Substitutions in a minibinder against a pyrroline-5-carboxylate reductase dimerisation domain

The target is a pyrroline-5-carboxylate reductase dimerisation domain-containing protein.

Target sequence: MCDYMQTVMHLGEAATVNDGELIADLFGAVGKVWKMDEKLSDAAGAVGGAGTAFAYIAIEAMADGGVVAGLPREICLSLASQAFYGAAAMVMKTGKHPGQLKDQVASPGGITIAGIHELEKGALRASMMDTVVAATKRSHEMGQ

Starting binder sequence: MTKKEMKKFLDEVADELKKRLKDFSNVEIKVEMKDGIFIVDIKKLSKDREVDIKVEIFPYIDD

Predicted complex (target, then binder):
């Protein structure tokens, strides 16, 4: 039913490899399982947990762009939500690098590459990296 | 996953763990939700030792 969840597993000192494999098998039923050192938990939560909120903001912004272009907001929210969902699904299903998938939808001189150029001028990549770094730092502060 | 769906899933996990872990007398699962994450503490108890496993599952969706 639900296969989009992310699970991060931390094994205590008394846990065995078999314990980890059993838990990974059971939680694998609802999504991907990562075994990692507990010290990386803040970063994992920032990307996979807090990242959800960052995605909501991006969806809202793209929908607002559609409203500026003259579309009703309800349609814009639907289109933007489906675009983000489909892009994420393509990365997960194909295993292709997101950059390759991006290039495949950006024809020479087309509307897509024009929009990408604006994203680069706005430093989207830096912003996405910095929000994760900030969330990780804040998570670390709260756990001290 | 919603809170209700997570509870049902964890009940199933608890049942399966008890079937597979004949070496342990008891399995306890405790769940809390914090900052959009389900935090699941799994304890397996036996005469000789206590095994702790922490699982963080995300994202969650309100019911």
């Amino acid at each position: 039913m639900c296969d989009y969840m992310q699970t991060v597993m931390h094994l205590g000192e008394a846990a065995t490899v078999n314990d980890g494999e059993l838990i990974a098998d059971l939680f694998g039923a609802v999504g991907k399982v990562w075994k990692m050192d507990e010290k990386l938990s803040d970063a994992a939560g920032a990307v996979g947990g807090a990242g959800t909120a960052f995605a909501y903001i991006a969806i809202e912004a793209m929908a607002d762009g559609g409203v500026v272009a003259g579309l009703p907001r309800e349609i814009c929210l639907s289109l933007a939500s489906q675009a983000f969902y489909g892009a994420a699904a393509m990365v997960m299903k194909t295993g292709k690098h997101p950059g390759q998938l991006k290039d495949q939808v950006a024809s020479p001189g087309g509307i897509t590459i024009a929009g990408i150029h604006e994203l680069e001028k706005g430093a989207l990549r830096a912003s996405m990296m910095d929000t994760v770094v900030a969330a990780t730092k804040r998570s670390h502060e709260m756990g001290q | 996953m919603t809170k209700k769906e997570m509870k049902k899933f964890l009940d199933e996990v608890a049942d399966e763990l008890k079937k597979r872990l004949k070496d342990f007398s008891n399995v306890e699962i405790k769940v809390e939700m914090k900052d959009g994450i389900f935090i699941v503490d799994i304890k397996k108890l036996s005469k000789d030792r206590e095994v702790d496993i922490k699982v963080e599952i995300f994202p969650y969706i309100d019911d």

Every structure and binding outcome here comes from computation, not from experiment.

The first mutant is K44L/V55L. Binder K44 forms a salt bridge with target D19, and V55, in the binder's third strand, rests on target F27. Predicted binding improves, and this mutant becomes the current lead. L44 makes no lasting contact, while L55 reaches target T7, M9 and I23 as well as F27. The longer leucine probably fills the space between the target's strand and helix, though neither substitution is tested alone.

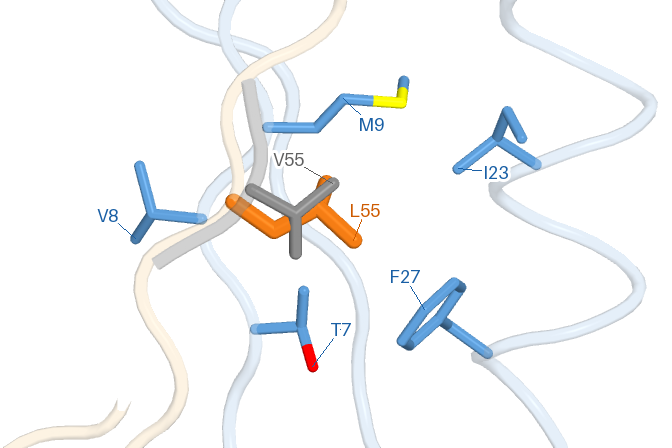
V55L with target T7, M9, I23 and F27, showing the old side chain in gray, the new one in orange and target residues in blue. Each close-up shows one of several predicted models, with close polar atoms joined by dashes; the text follows the consensus of the predictions, so the two can differ.

F9Y alters a residue in the binder's first helix that lies against target F27 and V30. It is probably indistinguishable from the current lead in predicted binding and is not kept. Y9 retains both contacts, touches target M1 and hydrogen bonds to the backbone of target L26. That bond may only repay the cost of taking the hydroxyl out of water.

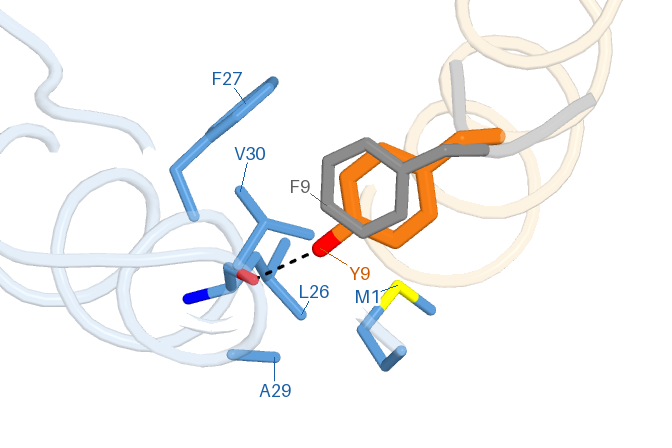
F9Y with target M1, L26, F27 and V30.

In I42M/F58L, binder I42 grazes target I23 and F27, while F58 pairs its backbone with target Q6 and lays its ring against V8, A44, G45, G48 and G49. Modelled binding is worse than that of the current lead. M42 grazes only I23, and L58 keeps the backbone bond but packs only against G48. Glycines leave a flat helix surface that a ring probably covers better than leucine, although I42M may share the blame.

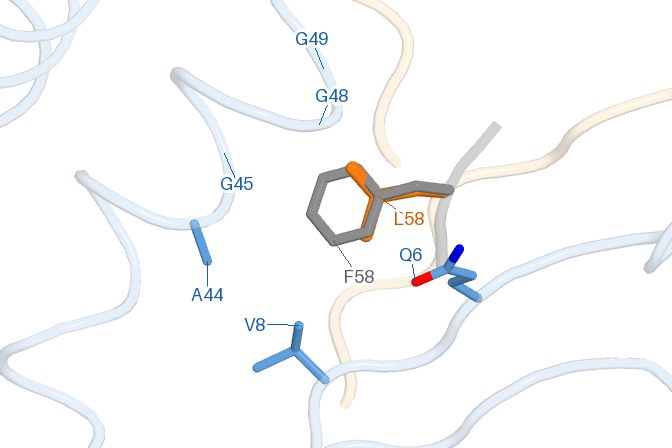
F58L with target Q6, V8, A44, G45, G48 and G49.

L55F changes the leucine seated among target T7, M9, I23 and F27. Predicted binding worsens sharply. No reliable complex emerges, so there are no contacts to inspect, but a rigid ring may be too large for this space.

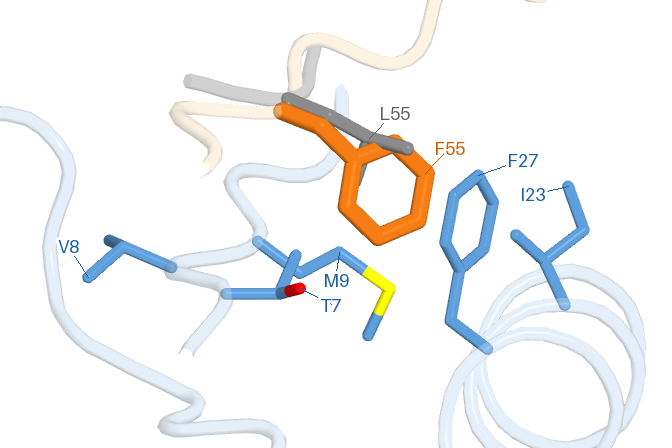
L55F with target T7, M9, I23 and F27.

I53M/L55Y replaces the same leucine along with binder I53, which touches target M9, L11 and I23. The mutant is predicted to bind far more loosely than the current lead, and its placement is uncertain. A second ring failing at position 55 fits a size limit, while the effect of M53 cannot be separated.

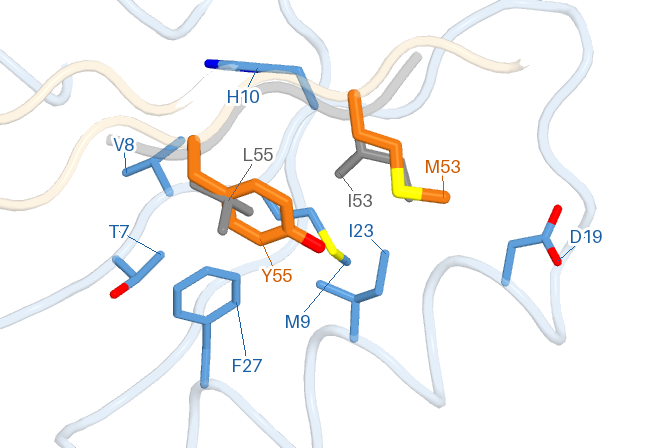
L55Y and I53M with target T7, M9, I23 and F27.

I57K/F58Y changes binder I57, which lies on target M5 and F27, and the ring covering target G48 and G49. Computed binding is far worse than that of the current lead, with no dependable pose. Lysine may bury a charge among nonpolar groups, or the tyrosine hydroxyl may crowd the target helix.

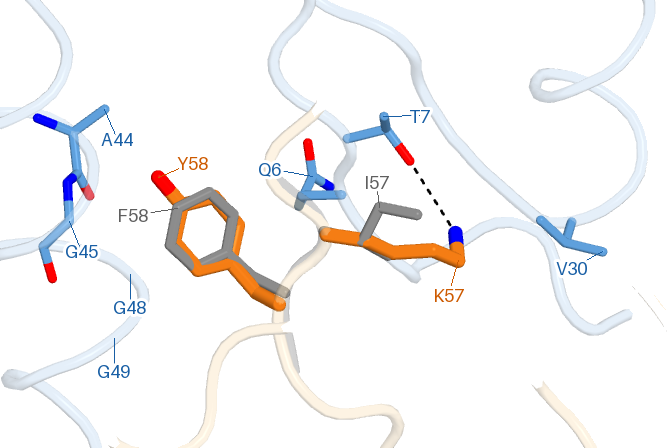
F58Y and I57K with target Q6, T7, A44, G48 and G49.

In E56Y/F58E, that ring changes together with binder E56, which pairs with the backbone of target V8 and hydrogen bonds to H10 and S41. Predicted binding falls steeply, and the binder finds no settled position. Glutamate is plausibly a poor cover for the glycine-rich surface, though Y56 may also interfere.

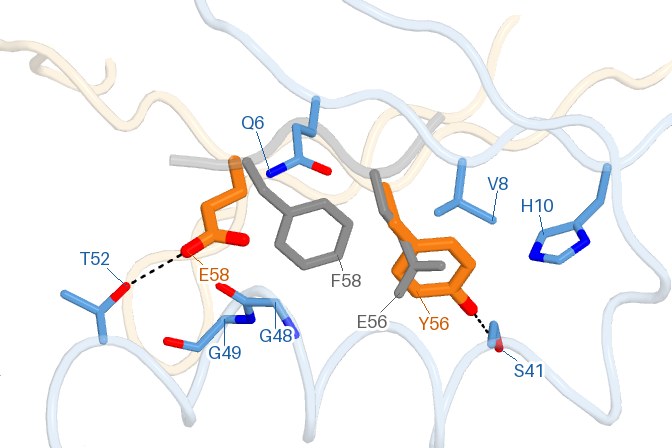
F58E and E56Y with target V8, H10, S41, G48 and G49.

M6L/I57E replaces binder M6, which brushes target M5, and I57, which contacts target M5 and F27. The prediction is far looser binding than the current lead, again without a trustworthy structure. Both charges tried at position 57 accompany large losses, suggesting a site too sheltered for them, although each comes with another substitution.

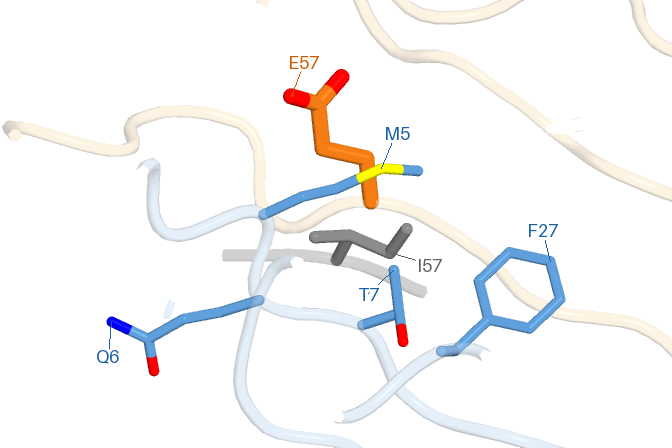
I57E with target M5, Q6, T7 and F27.

I57T changes that isoleucine alone, beside target M5 and F27. Modelled binding is better than that of the current lead, which this mutant replaces. T57 gives up F27, keeps M5 and hydrogen bonds to target T7. Threonine retains the branched shape that suits a strand, and its uncharged hydroxyl has a partner, which probably explains the gain. Elsewhere, binder F38 now meets target M5.

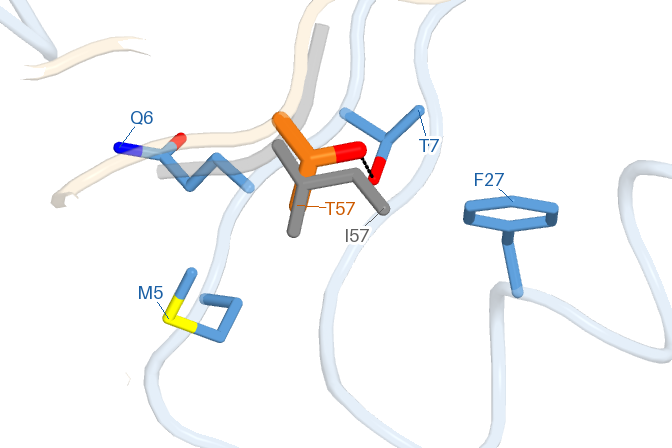
I57T with target M5, T7 and F27.

P59L alters the loop just past the third strand, where binder P59 touches target Y4, M5 and T52. Predicted binding worsens greatly. L59 holds no stable contact, and binder M1 and F38 lose their links to target Y4 and M5, respectively. A bulky side chain may fit poorly here and unsettle its surroundings.

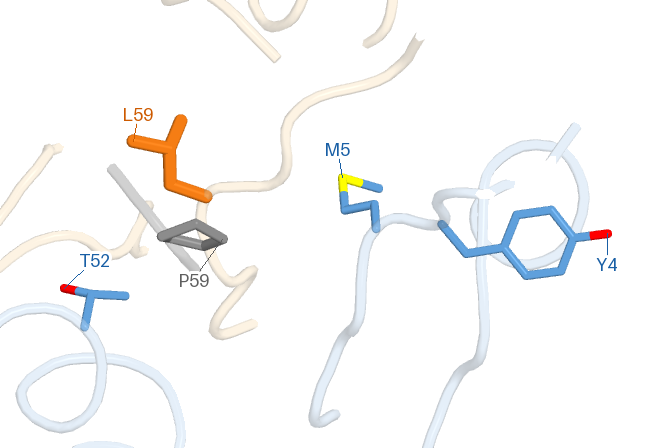
P59L with target Y4, M5 and T52.

E16K reverses the charge of a binder helix residue lying against target L26. The mutant is expected to bind about as well as the current lead and is set aside. K16 still touches L26, so the contact probably depends on the hydrocarbon stem that both residues share.

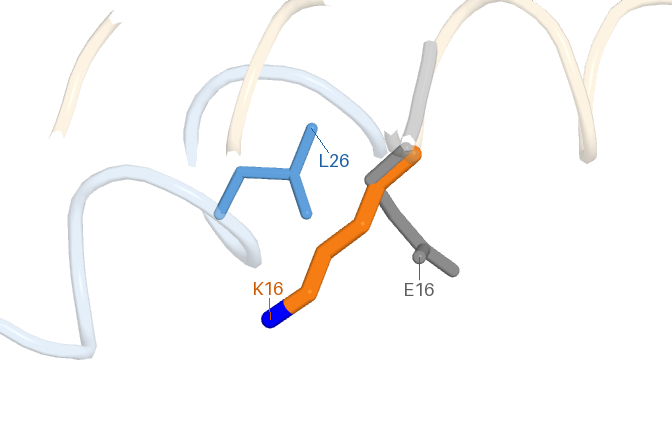
E16K with target L26.

In R49W/I53T, binder R49 forms a salt bridge from its loop to target D19, and I53 sits among target M9, L11 and I23. Computed binding is much worse than that of the current lead, and no credible pose results. Losing the positive charge or placing a hydroxyl in a hydrophobic cluster could each be responsible.

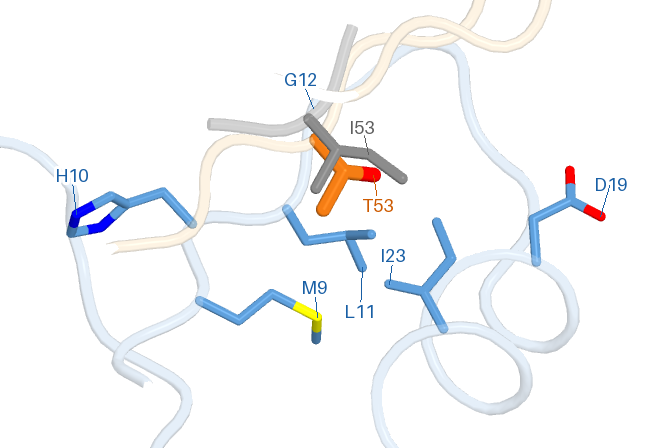
I53T with target M9, L11, D19 and I23.

E56Q/P59G changes binder E56, now held only by its backbone pairing with target V8, and the proline against target Y4, M5 and T52. Predicted binding improves, making this the current lead. Q56 keeps the pairing, packs against target S41 and hydrogen bonds to its backbone, as an amide can by donating a hydrogen. G59 only skims target M5, so the proline contacts appear dispensable, and the earlier trouble with leucine more likely reflects bulk. Either substitution could supply the gain.

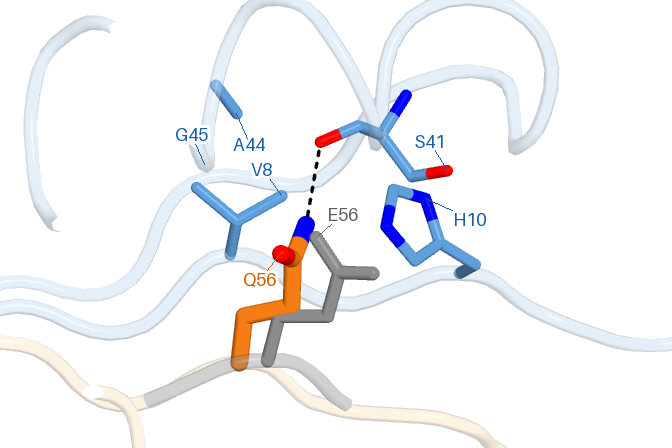
E56Q with target V8, H10 and S41.

In V40L/I61L, binder V40 lightly touches target F27 from the second strand, and I61 in the tail has no regular partner. The mutant is predicted to be far looser than the current lead. L40 packs against F27 and L61 grazes target C2, while binder F38 loses target M5 and I42 loses F27. L40 may displace its neighbours, but these small shifts do not readily explain so large a loss.

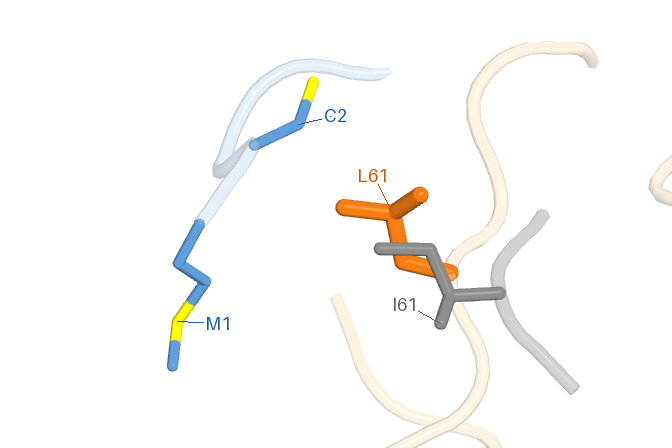
I61L with target M1 and C2.

M1Q/Q56W replaces binder M1, which lies on target M5 and V30, and the glutamine bonded to target S41. Modelled binding is worse than that of the current lead. Q1 makes no persistent contact. W56 keeps the backbone pairing and spreads over target V8, H10, E38 and S41, but the S41 hydrogen bond disappears, as does the packing of binder K54 on H10. The ring's added surface apparently fails to offset the combined losses.

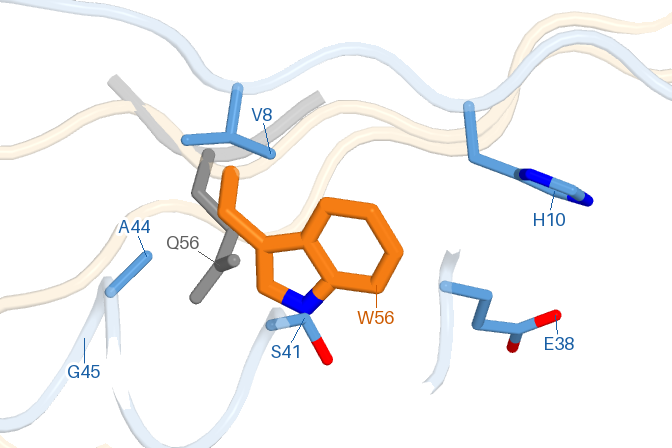
Q56W with target V8, H10, E38 and S41.

In L17N/R49E, binder L17 packs from the first helix against target L22, I23 and L26, while R49 bonds to target D19 and the backbone of A14. Predicted binding worsens severely. N17 retains only L26, E49 scarcely reaches A14, and binder M1 and F9 also lose contacts. Asparagine probably suits this hydrophobic patch poorly and glutamate may be repelled by D19, but their shares are unknown.

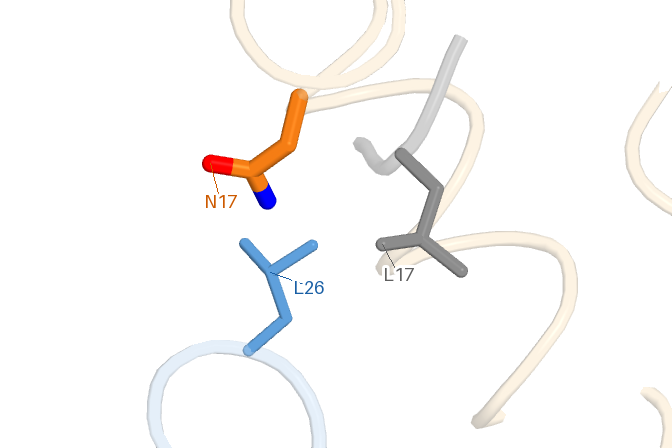
L17N with target L26, with the old binder laid onto the new pose.

V40I/T57L changes the valine at the edge of target F27 and the threonine that touches target M5 and bonds to T7. Its predicted binding is probably indistinguishable from that of the current lead, which stays. Both new residues pack on F27, and L57 also touches T7, while binder I37 loses target G45 and G49. New packing may balance the losses, so the T7 hydrogen bond seems useful without being essential.

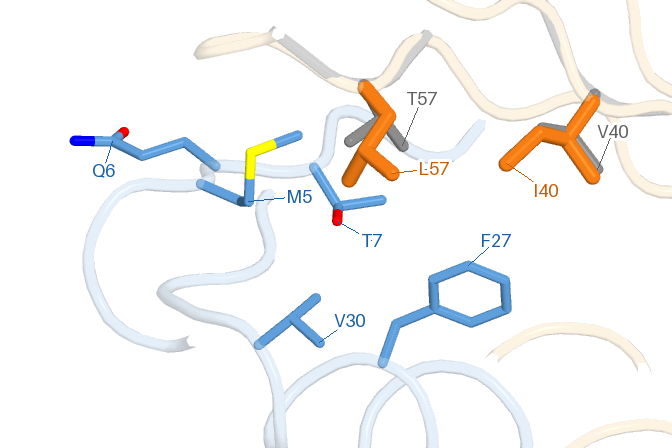
T57L and V40I with target M5, T7 and F27.

In I53V/Y60P, binder I53 contacts target M9, L11 and I23, and Y60 in the tail brushes target M5. Computed binding is better than that of the current lead, and both substitutions are kept. V53 preserves the same partners with a smaller side chain, and P60 settles against target Y4. Proline may stiffen the tail, or valine may fit more easily, but the pair is only tested together.

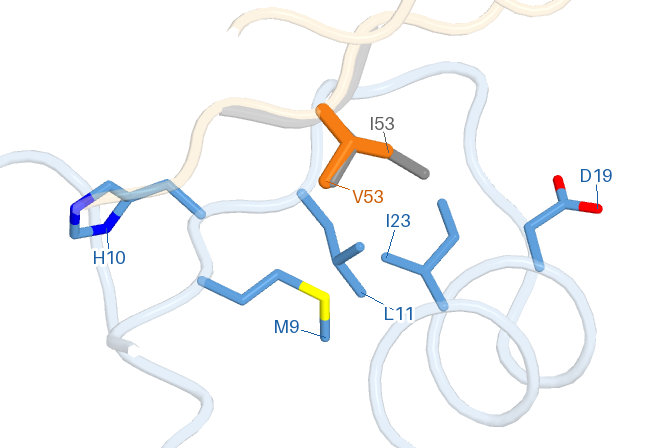
I53V with target M9, L11 and I23.

This last mutant is the best overall. It carries K44L/I53V/V55L/E56Q/I57T/P59G/Y60P and is predicted, with a confidently modelled interface, to bind far better than the starting design.

Final binder sequence: MTKKEMKKFLDEVADELKKRLKDFSNVEIKVEMKDGIFIVDIKLLSKDREVDVKLQTFGPIDD

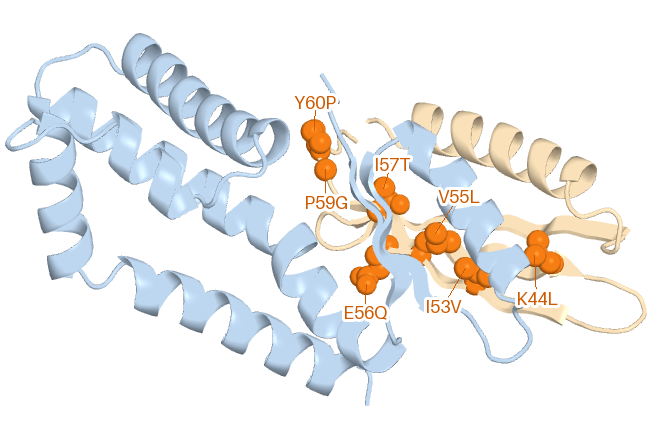
The final complex, with the target in pale blue, the binder in pale orange and side chains that differ from the start as orange spheres.

The predictions favor a binder whose residues 52, 54, 56 and 58 pair through the backbone with target G12, H10, V8 and Q6. Along this strand, they favor aliphatic side chains at 53 and 55, valine and leucine in the best design, facing target M9 and its hydrophobic neighbours. Position 56 does well with glutamine near target S41, position 57 with an uncharged residue such as threonine beside target T7, and position 58 with phenylalanine over the target's glycine-rich helix. Glycine and proline suit the loop at 59 and 60.

Around the strand, the favored design keeps hydrophobic binder F9, L10, V13 and L17 against the target helix bearing L22, I23, L26 and F27. Salt bridges join binder R20, R49 and K54 to target D25, D19 and E38, respectively, while the charge at binder position 16 matters little. The clearest things to avoid are a ring at 55 and leucine at 59. Evidence from paired substitutions also weighs against large rings at 56, charge at 57, polar residues at 17 or 53, and replacing M1, R49 or F58.